# Editing an antibody Fv against a Mycolicibacterium GroES-like domain protein

Target sequence: MSEVKPTLPAQLCAGDRIHLAPLTRYALTETTREQRVAACEGPVEVIGHDRDGSRIVLRTAVFDVAVPSTVEVGRVIG

Starting Fv: VH: EVQLLESGGGLVQPGGSLRLSCAASGFTFSEYNMNWVRQAPGKGLEWVSSIEPYRGTAYYADSLKGRFTISRDNSKNTLYLQMNSLRAEDTAVYYCARQENGRFAIWGQGTLVTVSS VL: QSVLTQPPSASGTPGQRVTISCTGTSSNIGRGQYFSWYQQLPGTAPKLLIYGNNKRPSGVPNRFSGSKSGTSASLAISGLRSEDFADYYCGTRLRGSNRYVFGGGTRLEIK

Folding the sequences together gives this model.
């Protein structure tokens, strides 16, 4: 049913769902244990994105990350 | 050199419409969130609207009640603000700003909109 | 009413240190909200002074500093100079949204 599509961070918009846990190393703020657990429990909703030089900041429901613009993100479709 | 230049301001009657433009140069316009921020005479800064580059999702301050529409033309490196049903309280200098991680690092010099009968 | 509250004015003499506060609320400001500060000299566009709570863009002197504590931010200006006469605004992204807000602004007078 669900598919995962490798997606560049700048192409992600509000309402998209992603696998956040692999991006924890890019977190903007030190993550809490609860946040890291939530990131592993399933797809996380993107709130929006914003460029910061060579990185794209992804705003999410769990924690924000600054991902290099060339690093593909697992977007969940379906 | 990164530059933003607003235009299209002027005197307009209440209930009227006006379209502002912001010409961008010196950077890859299509990669940045762009914003309008206004400042009424003698007053503080008020965020108006922003627009994302890829799918063009737009966000607005609640106070506008659907009267303004932000848009962009990436082929012309230009940001727009369509303002309808203008009121006296919309009188302000309107600034164009480039967004970087939630901050406004680059600003234009602004264009004055005066709504008066 | 602005979500971010700043004193309407502040003053100091050359060489002094002044601080300008920016008070938010827990409903609008969480761990993921970072404050920026903007300087607006008379008759000019705003200029980014501080971002990420405490970071300075290239070209901003280190006598400008910022901090965040809880839901509030503070801008400090040490070694105050006459050219620091300006309006200062804090700004941030509201919690859980893509909407932005500025404080009401603080006019800094140099006596």
């Amino acid at each position: 049913m669900s598919e995962v599509k490798p997606t560049l961070p700048a192409q992600l918009c509000a309402g998209d769902r992603i696998h956040l846990a692999p991006l924890t190393r890019y977190a903007l703020t030190e993550t809490t244990r609860e946040q890291r657990v939530a990131a592993c429990e399933g797809p996380v909703e993107v709130i929006g994105h914003d460029r910061d030089g060579s990185r794209i900041v992804l705003r999410t429901a769990v924690f924000d990350v600054a991902v290099p613009s060339t690093v593909e993100v697992g977007r969940v479709i379906g | 050199e990164v530059q933003l230049l607003e235009s299209g301001g002027g005197l307009v009657q209440p209930g009227g419409s006006l379209r502002l433009s912001c010409a961008a140069s010196g950077f890859t316009f299509s990669e940045y969130n762009m914003n309008w921020v206004r400042q009424a005479p003698g007053k503080g800064l008020e965020w108006v609207s922003s627009i994302e580059p890829y799918r063009g999702t737009a966000y607005y301050a609640d106070s506008l009640k659907g009267r303004f529409t932000i848009s962009r033309d990436n082929s012309k490196n230009t940001l727009y603000l369509q303002m309808n049903s203008l009121r006296a309280e919309d009188t302000a200098v309107y600034y164009c700003a480039r967004q970087e991680n939630g901050r406004f690092a680059i600003w234009g010099q602004g264009t004055l909109v005066t709504v008066s009968s | 009413q602005s979500v971010l509250t700043q004193p309407p004015s502040a003053s100091g003499t050359p060489g002094q240190r002044v601080t300008i506060s920016c008070t938010g609320t827990s409903s609008n400001i969480g761990r993921g909200q970072y404050f920026s500060w903007y300087q607006q000299l008379p008759g000019t566009a705003p200029k980014l002074l501080i971002y990420g709570n405490n970071k300075r863009p290239s070209g901003v002197p280190n006598r400008f500093s910022g901090s965040k504590s809880g839901t509030s931010a503070s801008l400090a200006i040490s070694g105050l100079r006459s050219e620091d006469f300006a309006d200062y605004y804090c700004g941030t992204r509201l919690r859980g949204s893509n909407r932005y807000v500025f404080g009401g602004g603080t006019r800094l007078e140099i006596k």

The target is an alcohol dehydrogenase GroES-like domain-containing protein from Mycolicibacterium, possibly just one domain of it. Binder residues carry HC (heavy chain) or LC (light chain), and all others are the target's. Numbering is sequential along each chain.

The site centres on the target strand from Ile47 to Asp52, with Val57, Arg59 and loop residues including Cys13, Leu28 and Asp64. Each variant is built from and compared with the incumbent, the best design so far. All structures and outcomes are computed predictions, untested by experiment.

## Variant 1

Q: My budget covers only variants predicted to improve binding. Does HC p.Asn101Ser qualify?

A: It doesn't; predicted binding drops sharply. HC Asn101, in CDR-H3, hydrogen-bonds to Asp50 and Arg51 through its backbone, also bonds to Asp52 and Arg59, and rests against Val57. The variant has no reliable pose, perhaps because serine is too short to sustain this network.

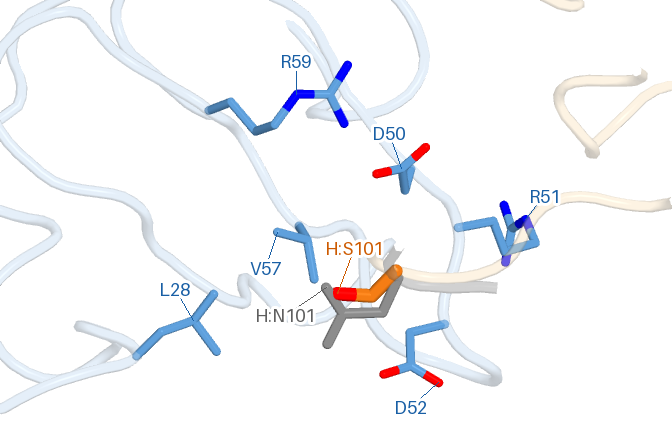
HC p.Asn101Ser is shown with the old side chain gray, the new one orange, and target residues including Asp52, Val57 and Arg59 blue. Throughout, dashed lines are the polar contacts of just the one model drawn; only those that persist from model to model count as bonds in the text.

## Variant 2

Q: If HC p.Gln99Glu + LC p.Gln33Ser were the only differences from the incumbent, would predicted binding remain the same?

A: No, it is predicted to decrease greatly. HC Gln99 hydrogen-bonds to Asp50, while LC Gln33 has no lasting contact. No dependable complex emerges. Placing a carboxylate beside Asp50 may be costly in this loop as it stands.

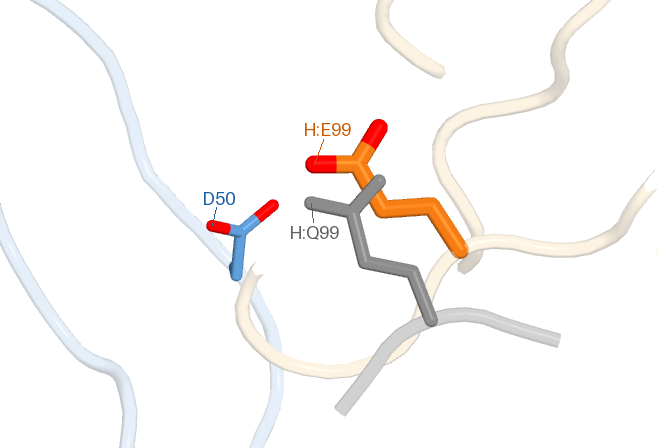
HC p.Gln99Glu is shown with target Asp50.

## Variant 3

Q: Claim: HC p.Gln99Asn + LC p.Tyr34Trp and the incumbent are predicted to bind about equally. True or false?

A: False; the variant is predicted to bind far worse, and its placement is uncertain. The shorter amide may miss Asp50, and tryptophan may fit poorly where LC Tyr34 bonds to the Leu28 backbone. Either edit could be responsible.

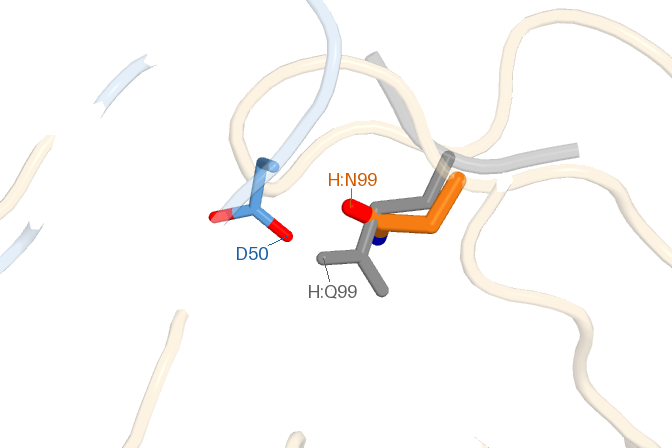
HC p.Gln99Asn is shown with target Asp50.

## Variant 4

Q: Is HC p.Glu31Asp + HC p.Tyr32Arg + LC p.Gly32Arg worth pursuing for binding?

A: No, it is predicted to bind worse. HC Asp31 keeps the salt bridge to Arg51 but loses the packing, and HC Arg32 puts a positive charge where a ring lay against that same arginine. These costs may outweigh the new links from LC Arg32 to Asp64 and the Thr60 backbone.

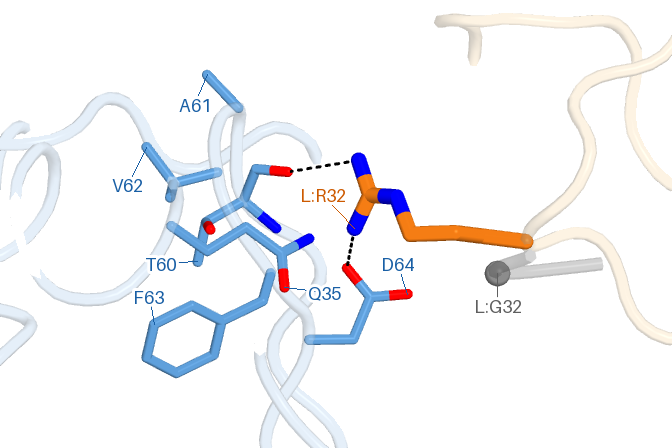
LC p.Gly32Arg is shown with target residues including Thr60 and Asp64.

## Variant 5

Q: Does LC p.Tyr100Lys enhance predicted binding?

A: No, predicted binding is essentially unaltered, and the incumbent stays. LC Tyr100 only grazes Asp50, and lysine finds no steady partner, so little seems lost or gained.

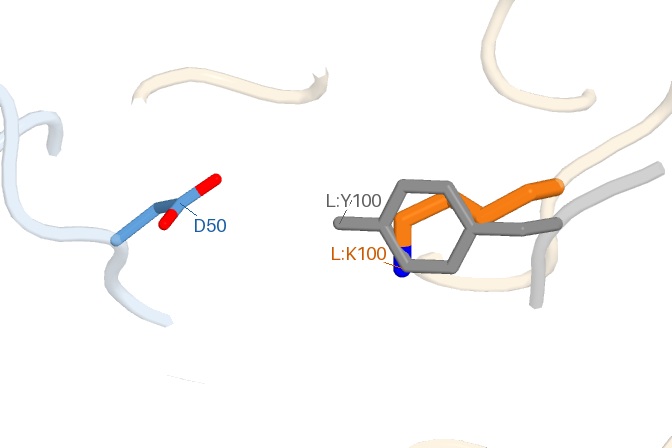
LC p.Tyr100Lys is shown with target Asp50.

## Variant 6

Q: Is it correct to say that HC p.Arg103Gly + LC p.Tyr34Thr outperforms the incumbent in predicted binding?

A: No; it underperforms badly in the prediction, with no trustworthy pose. Glycine cannot replace the salt bridge from HC Arg103 to Asp52, and threonine offers less reach toward Leu28. The two effects cannot be separated.

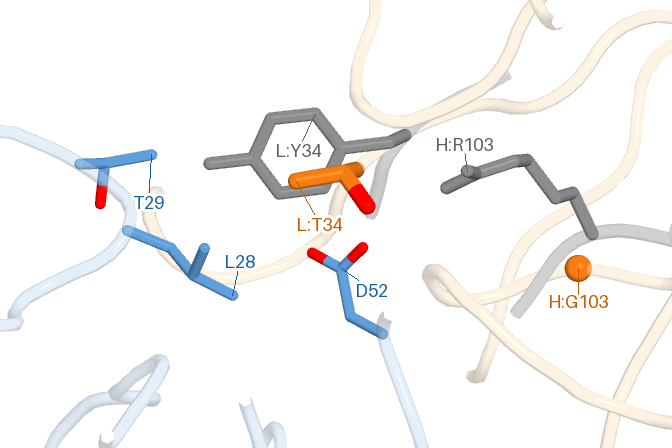
HC p.Arg103Gly + LC p.Tyr34Thr is shown with target Leu28, Thr29 and Asp52.

## Variant 7

Q: I can fund only predicted gains in binding. Does HC p.Gln99Glu + HC p.Gly102Ser + LC p.Gln33Ser qualify?

A: It qualifies; predicted binding goes up, and this becomes the incumbent. HC Glu99 forms a salt bridge with Arg59 despite lying near the like-charged Asp50. HC Ser102 keeps glycine's backbone bond to Asp50 and adds a hydrogen bond to Arg59, while LC Ser33 makes no steady contact. Elsewhere, HC Glu52 gains a bond to the His49 backbone and HC Asn101 loses its packing against Val57.

Only HC Ser102 distinguishes this from variant 2, so it accounts for the rescue, plausibly by holding Arg59 where it offsets the neighbouring acids.

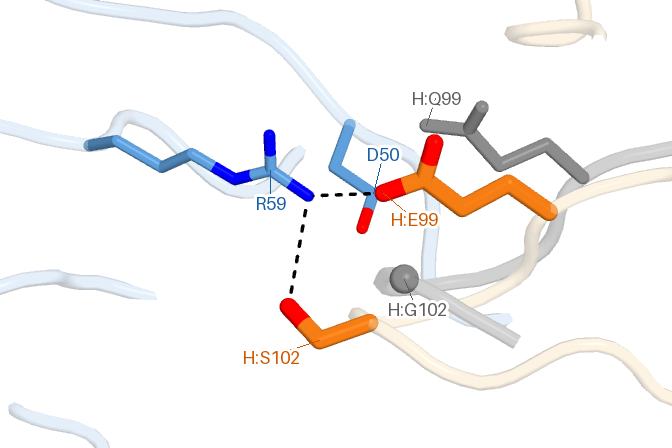
HC p.Gln99Glu + HC p.Gly102Ser is shown with target Asp50 and Arg59.

## Variant 8

Q: With HC p.Asn33Lys + HC p.Tyr54Val + LC p.Tyr34Glu as the only changes, would predicted binding stay the same?

A: No, it is predicted to fall steeply. In the incumbent, HC Asn33 bonds to the His49 backbone, HC Tyr54 leans on His49, and LC Tyr34 covers Leu28 and Thr29. The variant cannot be placed reliably, possibly because it disturbs both patches at once.

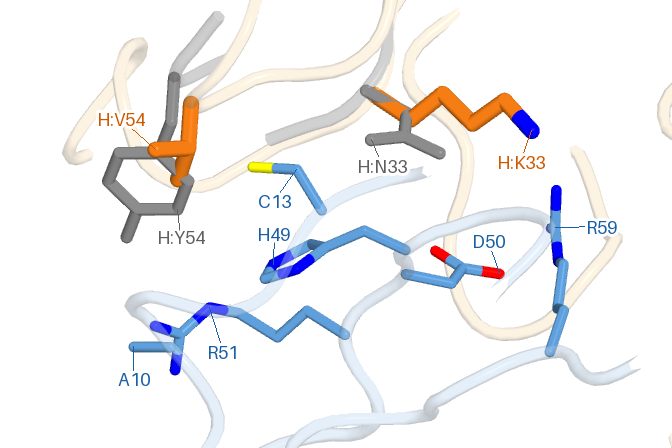
HC p.Asn33Lys + HC p.Tyr54Val is overlaid on the incumbent's pose, with target residues including His49 and Asp50.

## Variant 9

Q: Claim: HC p.Arg55Trp + HC p.Glu100Asp roughly matches the incumbent in predicted binding. True or false?

A: False; modelled binding is far worse, and no convincing arrangement is found. HC Arg55 lies against Cys13 and pairs with Asp16, using a charge tryptophan lacks. HC Glu100 only brushes Asp50 and Arg51, though shortening it might disturb CDR-H3.

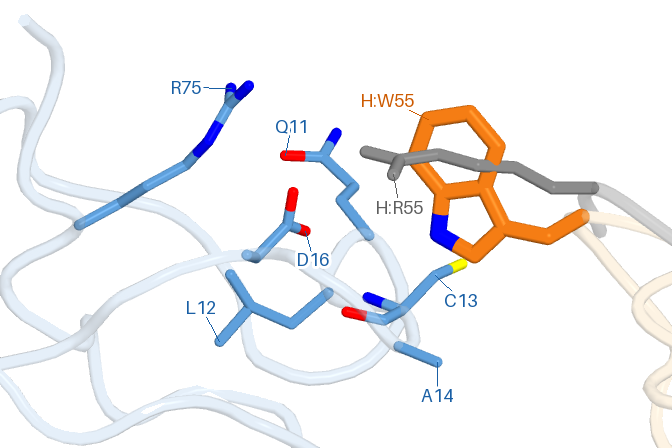
HC p.Arg55Trp is overlaid on the incumbent's pose, with target residues including Cys13, Ala14 and Asp16.

## Variant 10

Q: Is HC p.Asn33Phe + HC p.Glu52His + LC p.Asn98Thr worth pursuing for binding?

A: No, it is predicted to bind far worse. All three original residues hydrogen-bond to the target's backbone: HC Asn33 and HC Glu52 at His49, LC Asn98 at Ile47. Such bonds need precise geometry, which may explain why the variant has no settled pose.

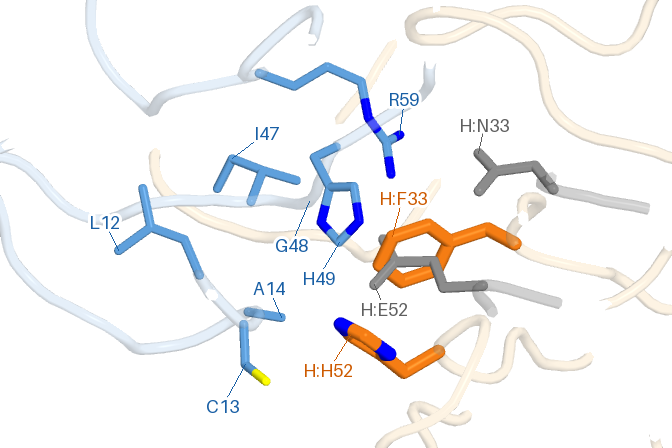
HC p.Asn33Phe + HC p.Glu52His is shown with target residues including Ile47, Gly48 and His49.

## Variant 11

Q: Does HC p.Thr57Ser + LC p.Gly32Arg enhance predicted binding?

A: No, it reduces predicted binding. HC position 57 has no steady contact either way. LC Arg32 reaches Asp64 and the Val62 backbone, HC Arg55 bonds to the Gln11 backbone, and HC Asn101 regains Val57. However, HC Glu52 and LC Tyr34 lose their bonds to the His49 and Leu28 backbones. As in variant 4, an added salt bridge does not guarantee a gain.

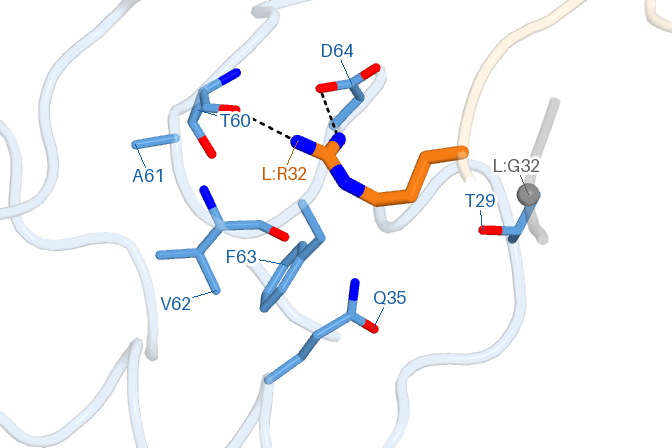
LC p.Gly32Arg is shown with target residues including Thr29, Val62 and Asp64.

## Variant 12

Q: Is it correct that HC p.Glu99Val + HC p.Ser102Arg outperforms the incumbent in predicted binding?

A: No; it is predicted to underperform severely, and its pose is unresolved. Valine cannot form the salt bridge to Arg59, and arginine replaces a hydrogen-bond partner of Arg59 with a bulky, probably repulsive, positive charge.

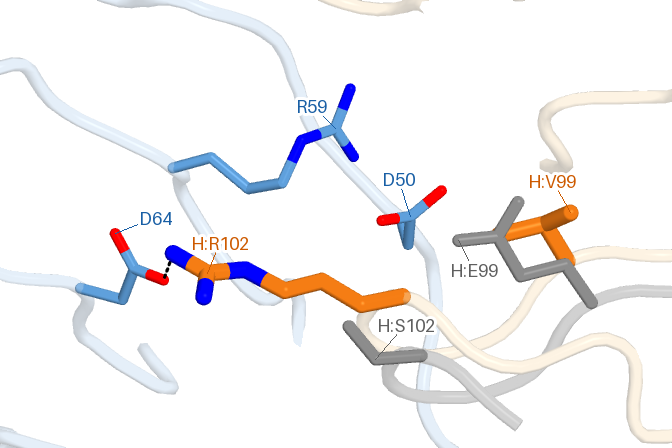
HC p.Glu99Val + HC p.Ser102Arg is shown with target Asp50, Arg59 and Asp64.

## Variant 13

Q: Only predicted improvements in binding fit my budget. Does HC p.Thr57Asp + LC p.Gly32Ser qualify?

A: It qualifies; predicted binding rises, and both edits join the incumbent. HC Asp57 merely skims Cys13 and Ala14, and LC Ser32 has no stable contact, so direct contacts explain little. The benefit may be indirect: HC Arg55 gives up its Asp16 salt bridge, escapes the like charge of Arg75 and bonds to the Ala14 backbone. HC Asn101 also regains its packing against Val57.

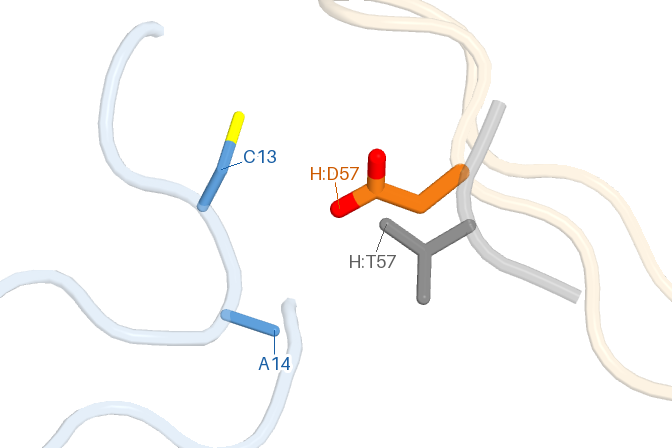
HC p.Thr57Asp is shown with target Cys13 and Ala14.

## Variant 14

Q: If LC p.Gly96Asp + LC p.Asn98Phe were the only differences, would predicted binding remain the same?

A: No, it is expected to decrease greatly, with no well-defined complex. The phenylalanine side chain cannot hydrogen-bond, whereas LC Asn98 bonds to Arg59 and the Ile47 backbone. Aspartate also adds charge where LC Gly96 lightly meets the nonpolar Ile47. Either could contribute.

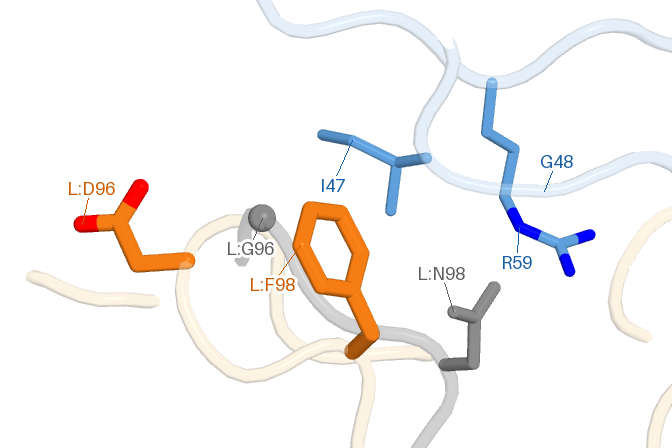
LC p.Gly96Asp + LC p.Asn98Phe is shown with target Ile47, Gly48 and Arg59.

## Variant 15

Q: Claim: LC p.Tyr34Leu and the incumbent are predicted to bind about equally. True or false?

A: False; the variant is predicted to bind better and becomes the incumbent. Leucine loses the hydrogen bond to the Leu28 backbone but still sits against Thr29. That bond is therefore dispensable here. A compact nonpolar side chain may fit better, although the contacts alone do not explain the gain.

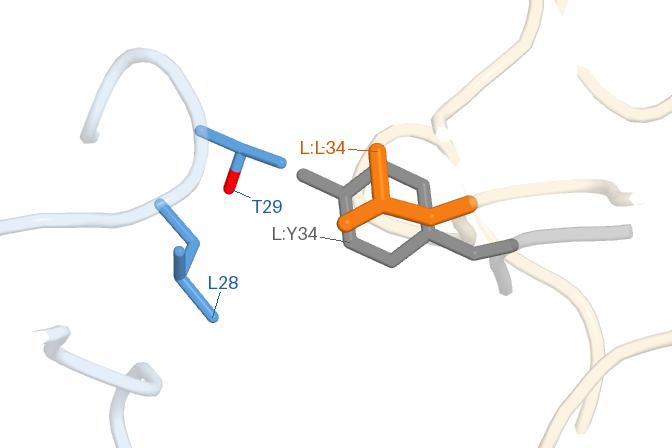
LC p.Tyr34Leu is shown with target Leu28 and Thr29.

## Variant 16

Q: Is HC p.Asn33Tyr worth pursuing for binding?

A: No, it is predicted to bind far worse. Tyrosine presses against His49, Asp50 and Arg59 but forfeits asparagine's bond to the His49 backbone. HC Glu52 loses its own bond there, HC Glu31 loses a backbone bond to Arg51, and HC Glu99 no longer packs against Asp50. Although HC Glu100 gains contact with Asp52, the ring seems to disrupt a closely fitted polar network.

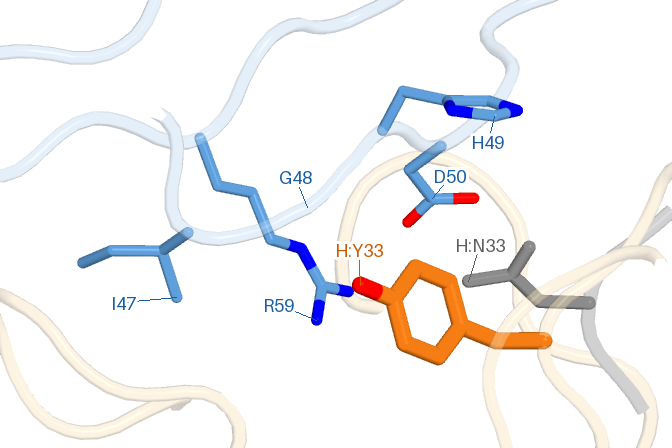
HC p.Asn33Tyr is shown with target residues including His49, Asp50 and Arg59.

## Variant 17

Q: Does HC p.Asn33Pro + HC p.Arg55Lys + HC p.Glu99Arg enhance predicted binding?

A: No, it greatly reduces predicted binding and leaves the pose in doubt. Proline lacks the amide that suits the His49 backbone, lysine may not reproduce the bond to Ala14, and arginine reverses the charge facing Arg59. Their individual shares are unknown.

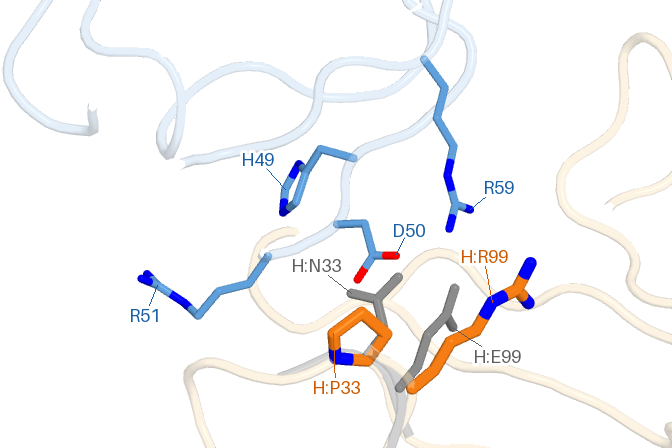
HC p.Asn33Pro + HC p.Glu99Arg is overlaid on the incumbent's pose, with target His49, Asp50, Arg51 and Arg59.

## Variant 18

Q: Is it correct that HC p.Arg55Lys + LC p.Ser32Thr outperforms the incumbent in predicted binding?

A: No; it is predicted to fall far short, with no reliable placement despite two conservative edits. Lysine lacks the flat guanidinium group that may help HC Arg55 fit Cys13 and Ala14. LC Ser32 now rests against Thr29, where an extra methyl might crowd. Neither cause is isolated.

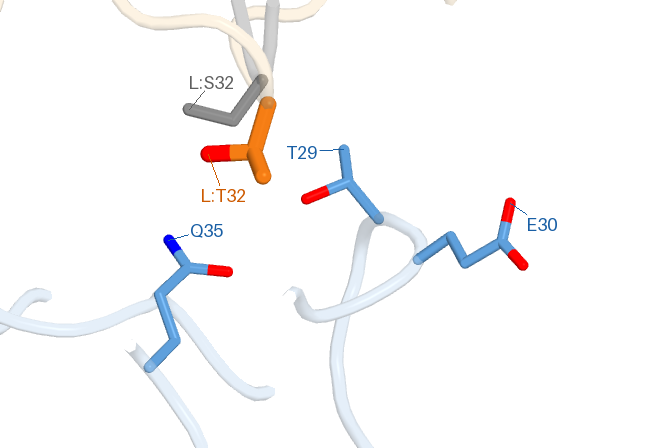
LC p.Ser32Thr is overlaid on the incumbent's pose, with target Thr29, Glu30 and Gln35.

## The resulting design

Variant 15 is the overall best, with predicted binding far better than the start and a confidently modelled interface. It carries HC p.Thr57Asp + HC p.Gln99Glu + HC p.Gly102Ser + LC p.Gly32Ser + LC p.Gln33Ser + LC p.Tyr34Leu.

Final Fv: VH: EVQLLESGGGLVQPGGSLRLSCAASGFTFSEYNMNWVRQAPGKGLEWVSSIEPYRGDAYYADSLKGRFTISRDNSKNTLYLQMNSLRAEDTAVYYCAREENSRFAIWGQGTLVTVSS VL: QSVLTQPPSASGTPGQRVTISCTGTSSNIGRSSLFSWYQQLPGTAPKLLIYGNNKRPSGVPNRFSGSKSGTSASLAISGLRSEDFADYYCGTRLRGSNRYVFGGGTRLEIK

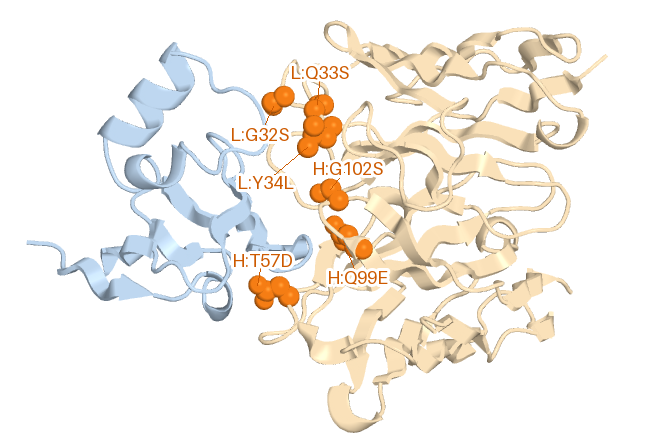
The whole final complex is shown with the target pale blue, the binder pale orange and side chains that differ from the start as orange spheres.

## What this target wants

The predictions favor a precise polar fit along the target strand. HC Asn101 engages Asp50 through Asp52, and HC Asn33 bonds to the His49 backbone; single edits at either are very costly. HC Glu52 and LC Asn98 add bonds to the strand's backbone, while HC Glu31 and HC Tyr32 lie against Arg51.

At Arg59, they favor HC Glu99 together with the small hydroxyl side chain of HC Ser102. HC Arg103 and LC Arg93 supply positive partners for Asp52 and Asp64. At the loops, they favor nonpolar LC Leu34 and small LC Ser32 against Thr29, and HC Arg55, accompanied by HC Asp57, at Cys13 and Ala14.

They argue against a bulky ring at HC 33, serine at HC 101, and HC Glu99 while HC 102 remains glycine. Less certainly, since these edits come only in combinations, they disfavor replacing HC Arg55, HC Arg103 or LC Asn98, and placing arginine at HC 32, HC 99, HC 102 or LC 32.